# An antibody Fv against an Enterococcus BD-FAE-like domain, one substitution at a time

The starting design is an antibody Fv whose VH and VL loops sit across a helix of its target, a BD-FAE-like domain-containing protein from Enterococcus, and reach onto the neighboring strands and loops.

Target sequence, which may be a single domain of the protein: MKILPITMEDTQNKLTVHAMGYVMDTIPEIDPNRRRPAIIICPGGGYHRLSPRESEPVAIQMLALGYQAFILQYSVDAESFYPKQLFQLAHLIRYVRQHAMEFTVDPEKIVVAGFSAVGHLT

Starting design: VH: QVQLVQSGAEVKKPGASVKVSCKASGYTNYYFAFEWVRQAPRQGLEWMGEIYFIVNLTRLNQKFKDRVTMTRDTSTSTVYMELSSLRSEDTAVYYCAREDARNGGLYWGQGTLVTVSS VL: DIVMTQTPLSLSVTPGQPASISCRSSQSVQDKNGNNFLYWYLHKPGQPPQLLIYEASNRASGVPDRFSGSGSGTDFTLKISRVEAEDVGVYYCMQFTLDSLTFGGGTKVEIK

A model of the two together, with the target as the first chain:
Amino acid sequence: MKILPITMEDTQNKLTVHAMGYVMDTIPEIDPNRRRPAIIICPGGGYHRLSPRESEPVAIQMLALGYQAFILQYSVDAESFYPKQLFQLAHLIRYVRQHAMEFTVDPEKIVVAGFSAVGHLT
Amino acid sequence: QVQLVQSGAEVKKPGASVKVSCKASGYTNYYFAFEWVRQAPRQGLEWMGEIYFIVNLTRLNQKFKDRVTMTRDTSTSTVYMELSSLRSEDTAVYYCAREDARNGGLYWGQGTLVTVSS
Amino acid sequence: DIVMTQTPLSLSVTPGQPASISCRSSQSVQDKNGNNFLYWYLHKPGQPPQLLIYEASNRASGVPDRFSGSGSGTDFTLKISRVEAEDVGVYYCMQFTLDSLTFGGGTKVEIK
């Protein structure tokens, strides 16, 4: 298992995206070509928020269920608000898809779990 | 995979507006951005902007930001690009495209010819 | 904005001979992990653009092995080892980073 810090910048919208990836390695002797679905965990938004630290046990549980897990971490500055949070989510989804080989992810199987702003998406 | 089917060719007068539709059919993941790209006669490909379908947020090429509106309809899986204050130099084929999950490139619609003539 | 510059503007190639197309970006299209977000397309009249190469060097599904891509950072090359009649069209490089999407000016390839 690898724990991978992820940082991205969107200069047009003046925002920074932070995330933490929780990635299981392949077992080459069993299936060297295995690709896992990815789950992106949105701890913020709406009426029920999880800190990134509170989301780590959820990420570990998702690994046990066969997902690669990614926790979206919001900036603590004044720019972390509603429309920017959705851009942060969209950018993390693109990042995971574009790096699916590195993350051993099936880029067609990305799901989001979170509270309110993105709703039920699966 | 996803197919992108665009609305048909249009002929417009200068000063009018045009609205091109792009319907995503088949299985799709709604978290992808949709791109709009045009090609004027004897010119290269020019990116106009993108819309993130589910979140309904756009990023526009600054060249077009005052004349382009991008919208979507979640019930029909359709995105729209509207270009206003048309000029003769806006005569082009307009493509919608979507990010391809497998390689990070683009899936393209068939294109829509918009002709602006007086 | 990242400006993409292609050279040459046109190529006239004898069938079976190689061709090479250069693409230079005004800023690096490489992320911190070394991934190059650089794409090559072939655009034939009456058809939408066709993806040839993704992430600088990977051949898209169904693309013949005579096409290859190389380069990193700001300098990229598309090579066609043996040009065939079906390869005629305009070739574009595209950068698709998190910040923006831009195309090169295009390279027209013809058979002489």

Binder residues carry a VH or VL label, and all others belong to the target. Numbering runs sequentially along each chain.

On the helix, target R94 forms salt bridges with VH E35, VH E50 and VH E99, while VH CDR2 covers L86, F87 and A90. VL CDR1 meets the helix around Q98 and H99, and VL CDR3 reaches toward D10. Nothing here is measured: both the structures and the effects on binding are computed predictions.

## VH CDR3 and the target's arginines

Round 1 changes E to W at VH position 99, and the modeled complex suggests looser binding than in the starting design. The glutamate lies against R94 and R97 and forms salt bridges with both. With tryptophan, no reliable pose emerges, plausibly because a bulky, neutral ring cannot replace that charge pairing.

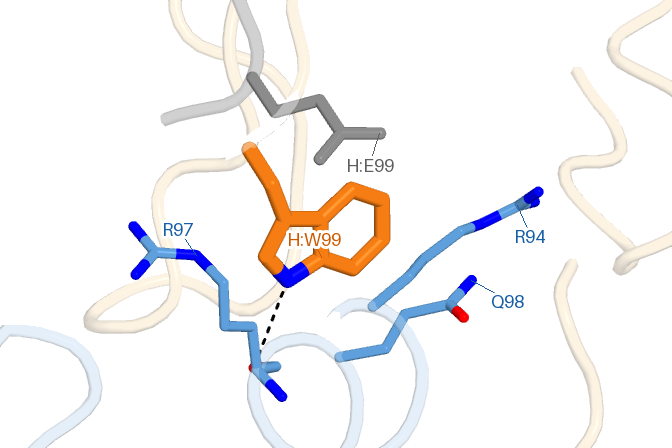
E to W at VH position 99, with the old side chain in gray, the new one in orange, and target R94, R97 and Q98 in blue. Throughout, dashed lines are the polar contacts of just the one model drawn; the text follows the consensus of the predictions, so the two can differ.

Round 2 tries E to Q at the same position, and predicted affinity is again diminished versus the start. Glutamine keeps roughly the shape of glutamate, yet the Fv's placement is uncertain here too. Together, the two substitutions point to the negative charge as what matters, and VH E99 stays.

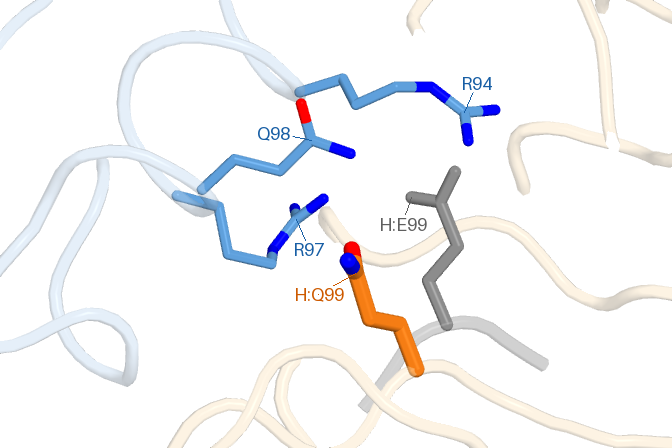
E to Q at VH position 99, beside target R94, R97 and Q98.

## The hydrophobic surface under VH

Round 3, Y to P at VH position 31, registers as possibly neutral for predicted affinity. The tyrosine rests on I93 and V112, whereas proline rests on I110. Elsewhere, VL N33 and VL N35 lose their hydrogen bonds to Y95 and H99, and VL L98 shifts from H91 to R94. One nonpolar contact may be standing in for another, but without a gain the starting design is kept.

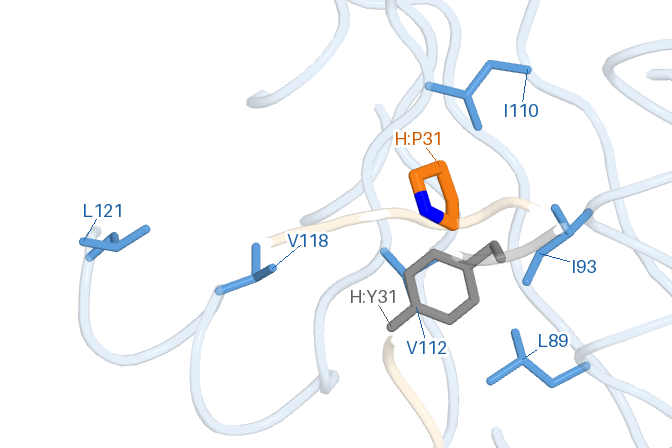
Y to P at VH position 31, among target residues including I93, I110 and V112.

Round 4 changes I to A at VH position 54, and the model suggests tighter binding than at the start. Either side chain only grazes L121, so the local contacts do not explain the gain. New ones appear elsewhere: the VH Y31 backbone hydrogen-bonds to R97, VH Y52 leans on R94, and VL N33 hydrogen-bonds to E102. Perhaps the smaller residue lets the Fv settle differently. This becomes the best design so far, and VH A54 carries forward.

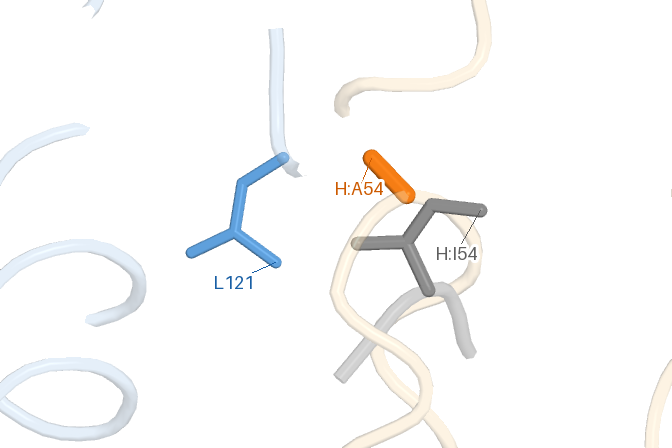
I to A at VH position 54, near target L121.

## VH CDR2 at the helix

Round 5 makes E to D at VH position 50, leaving predicted affinity far below the best design so far. The glutamate forms a salt bridge with R94, while the aspartate variant has no dependable pose. Aspartate carries the same charge on a side chain one carbon shorter, so reach appears to matter here.

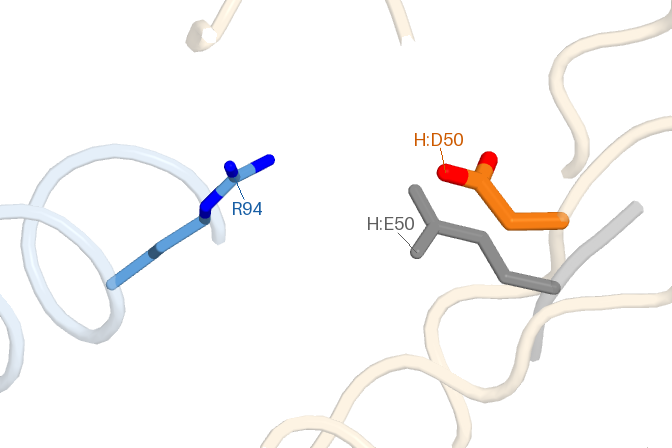
E to D at VH position 50, with target R94.

Round 6, Y to R at VH position 52, is flagged for a large predicted affinity loss. The tyrosine lies over A90 and R94 and hydrogen-bonds to the latter. With arginine, the complex is poorly defined. A likely reason is that the substitution removes the ring and brings a positive charge up to the already positive R94.

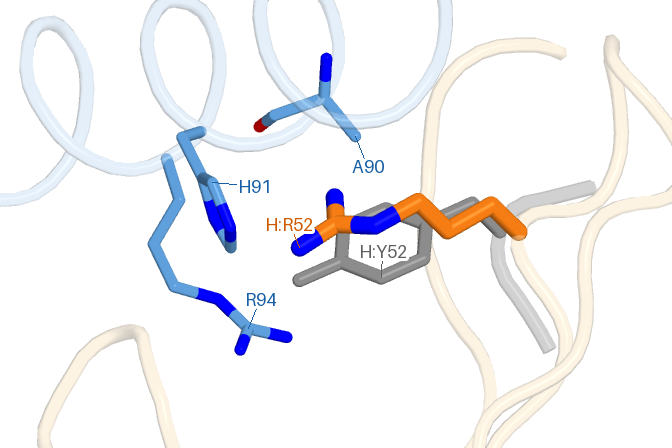
Y to R at VH position 52, laid onto the earlier design's pose, with target A90, H91 and R94.

## The loop and strand beyond the helix

Round 7 changes A to K at VH position 101, and the modeling points to much looser binding than in the best design so far. Alanine tucks against P107 and E108, but the lysine variant finds no convincing placement. Lysine might look like a natural partner for E108, yet the space probably suits a methyl group better than a long, charged chain.

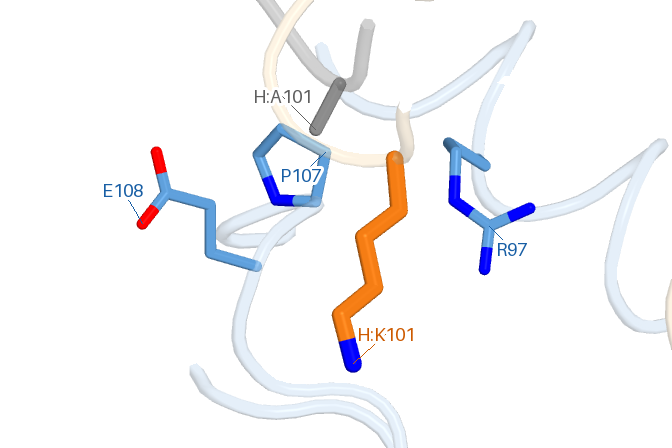
A to K at VH position 101, beside target R97, P107 and E108.

Round 8 tries Y to R at VH position 31, and predicted affinity is sharply diminished. In the best design so far, the tyrosine covers I93, I110, V111 and V112, and its backbone bonds to R97. Arginine leaves the pose unresolved. Since proline is tolerated in the starting design, the trouble is more likely a charge on a greasy patch than the missing aromatic ring.

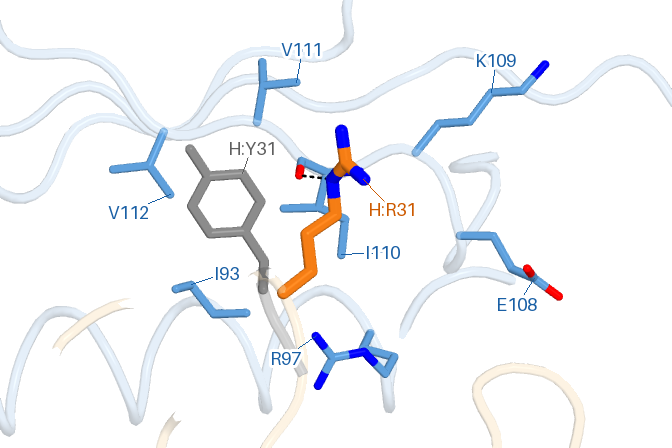
Y to R at VH position 31, with target I93, R97 and the stretch from E108 to V112.

## The VL aromatics

Round 9, F to S at VL position 37, comes up as a predicted affinity loss against the best design so far. Phenylalanine presses on Q98, while serine makes no lasting contact with the target. VH E99 gains packing against R94, apparently too little to make up for the ring.

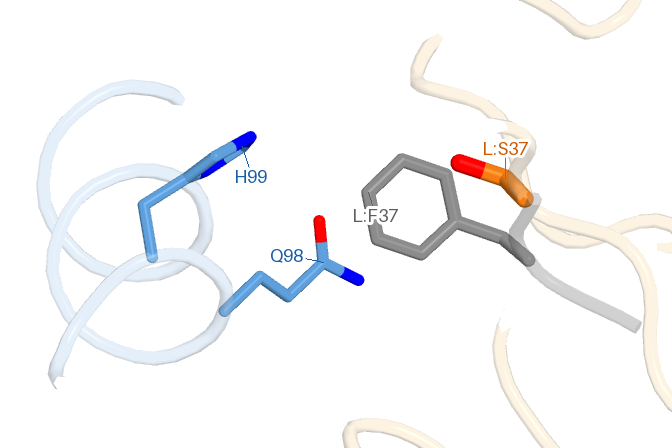
F to S at VL position 37, near target Q98 and H99.

Round 10 changes F to D at VL position 96, and the model suggests far weaker binding. The phenylalanine lies along R94, with a backbone hydrogen bond to Q98, and no trustworthy pose remains with aspartate. The substitution probably strips away nonpolar cover while crowding another acid among those already around R94. Both VL phenylalanines stay.

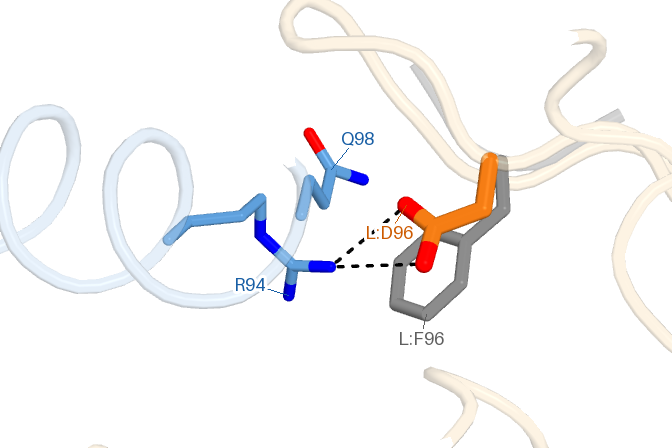
F to D at VL position 96, beside target R94 and Q98.

## VH CDR1, from rim to center

Round 11 makes Y to H at VH position 27, with predicted affinity about level with the best design so far. Tyrosine only brushes E108, and histidine has no consistent target contact, although VH N29 gains a hydrogen bond to the I110 backbone. This edge position seems to contribute little, and the substitution is not kept.

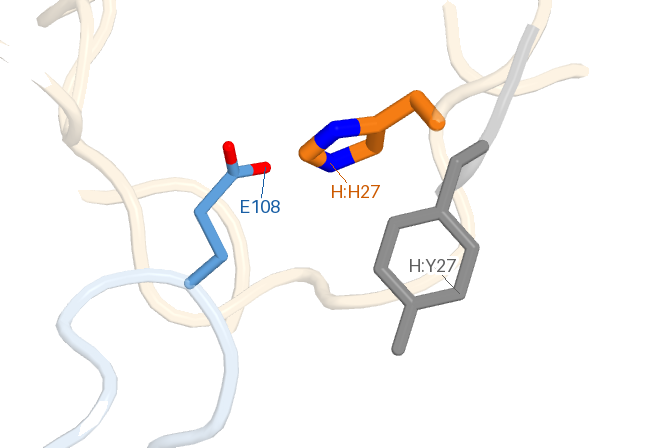
Y to H at VH position 27, near target E108.

## VH side chains around R94

Round 12, Y to M at VH position 52, is flagged for a steep drop in predicted affinity. Tyrosine's packing on A90 and R94 and its hydrogen bond to R94 give way to an uncertain pose. Methionine is neutral, so charge repulsion cannot explain both this result and round 6. What methionine and arginine both lack is a flat, rigid ring.

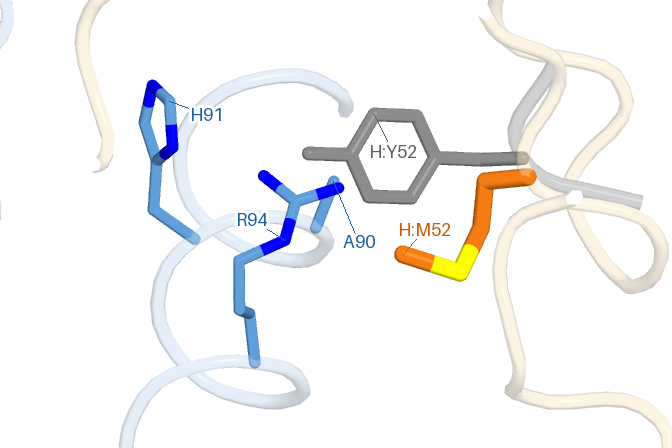
Y to M at VH position 52, with target A90, H91 and R94.

Round 13 changes A to I at VH position 33, and the modeled complex indicates looser binding than in the best design so far. Alanine hardly reaches R94, whereas isoleucine packs against it, and the VL F96 backbone gains a hydrogen bond to it. However, R94 loses its salt bridge with VH E35 and its hydrogen bond with VH Y52, and VH N29 lets go of the E108 backbone. The added bulk seems to disturb more than it contributes.

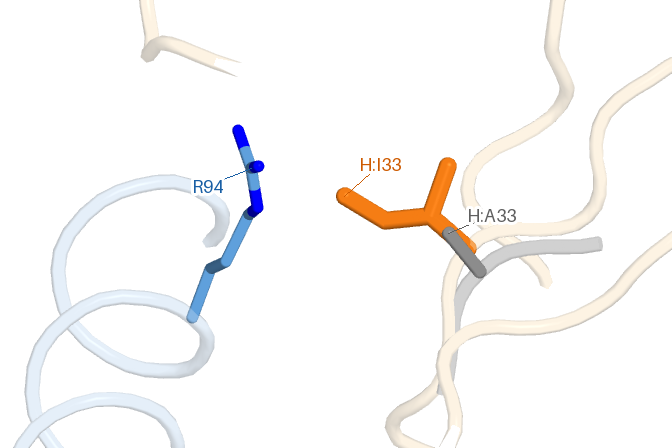
A to I at VH position 33, beside target R94.

## VL CDR3 and the target's N-terminal segment

Round 14 makes D to S at VL position 99, and predicted affinity improves over the best design so far. The aspartate hydrogen-bonds to T11 but sits close to D10, another negative charge. Serine instead hydrogen-bonds to D10, packs against Q12 and bonds through its backbone to N13. Trading repulsion for a hydrogen bond is the likely benefit.

Elsewhere, VL D1 bonds to Q12, VL L98 meets Y95 and VH N29 bonds to the I110 backbone, while VH Y31 slips off I110. VL S99 carries forward alongside VH A54.

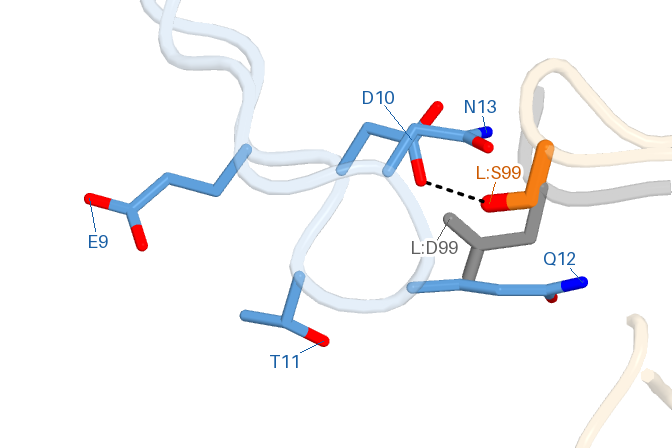
D to S at VL position 99, along target E9 through N13.

## The helix face at A90, I93 and R94

Round 15, Y to W at VH position 52, registers as a predicted affinity gain over the best design so far. Tryptophan keeps the packing on A90 and R94 and extends it to I93, without tyrosine's hydrogen bond to R94. Read with the arginine and methionine variants, this suggests that a broad aromatic surface counts for more than that bond. VH W52 is kept.

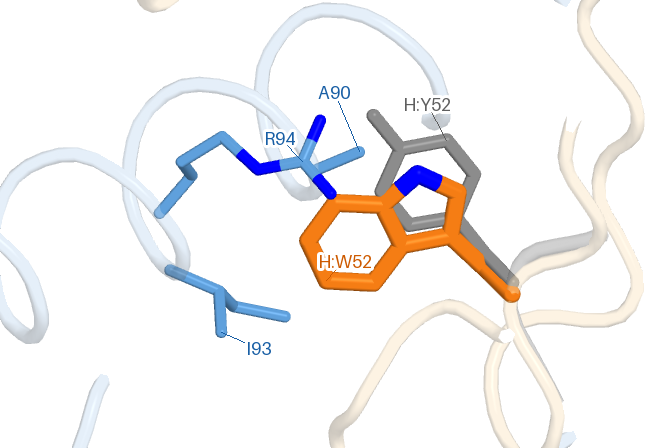
Y to W at VH position 52, with target A90, I93 and R94.

Round 16 changes A to H at VH position 33, and the model suggests much looser binding than in the best design so far. Where alanine only skims R94, histidine contacts A90, I93 and R94 and hydrogen-bonds to the A90 backbone. VH W52 moves off I93 and R94 onto F87 and H91, VH N29 loses its bond to I110, and VH R59 gains a salt bridge with D10. Like isoleucine, histidine appears to make its contacts at its neighbors' expense, so VH A33 stays.

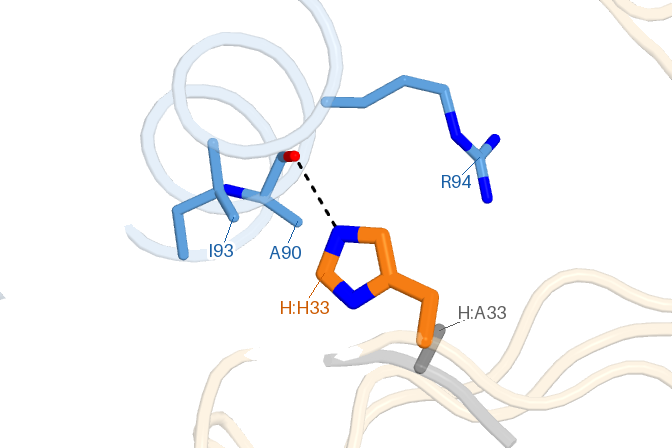
A to H at VH position 33, beside target A90, I93 and R94.

## The interface as a whole

The best design overall comes from round 15 and combines I to A at VH position 54, Y to W at VH position 52 and D to S at VL position 99. It is predicted to bind far better than the start, with a confidently modeled interface.

Final design: VH: QVQLVQSGAEVKKPGASVKVSCKASGYTNYYFAFEWVRQAPRQGLEWMGEIWFAVNLTRLNQKFKDRVTMTRDTSTSTVYMELSSLRSEDTAVYYCAREDARNGGLYWGQGTLVTVSS VL: DIVMTQTPLSLSVTPGQPASISCRSSQSVQDKNGNNFLYWYLHKPGQPPQLLIYEASNRASGVPDRFSGSGSGTDFTLKISRVEAEDVGVYYCMQFTLSSLTFGGGTKVEIK

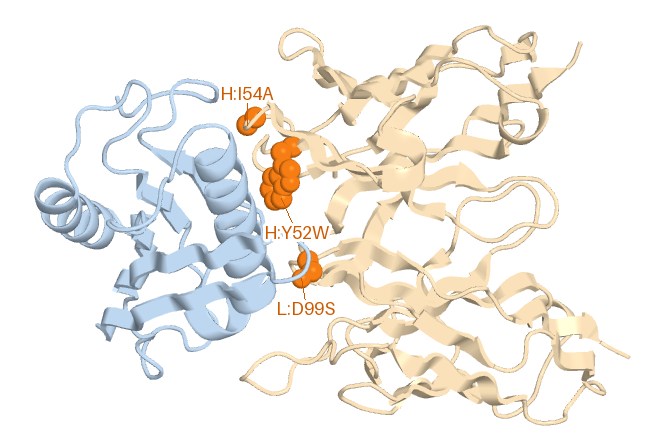
The whole final complex, with the target in pale blue, the binder in pale orange and the side chains that differ from the start as orange spheres.

The predictions favor a binder built around target R94 and R97. That means glutamates at VH positions 35, 50 and 99, with length apparently important at 50 and charge at 99. They favor aromatic rings along the helix: tryptophan at VH position 52, and phenylalanine at VL positions 37 and 96. The patch around I93 and V112 suits an uncharged residue that packs well at VH position 31.

Small side chains fare best elsewhere, with alanine at VH positions 33, 54 and 101 and serine at VL position 99. The predictions argue against an acid facing D10, against charged replacements for packing residues, and against extra bulk at VH position 33, even when it adds contacts.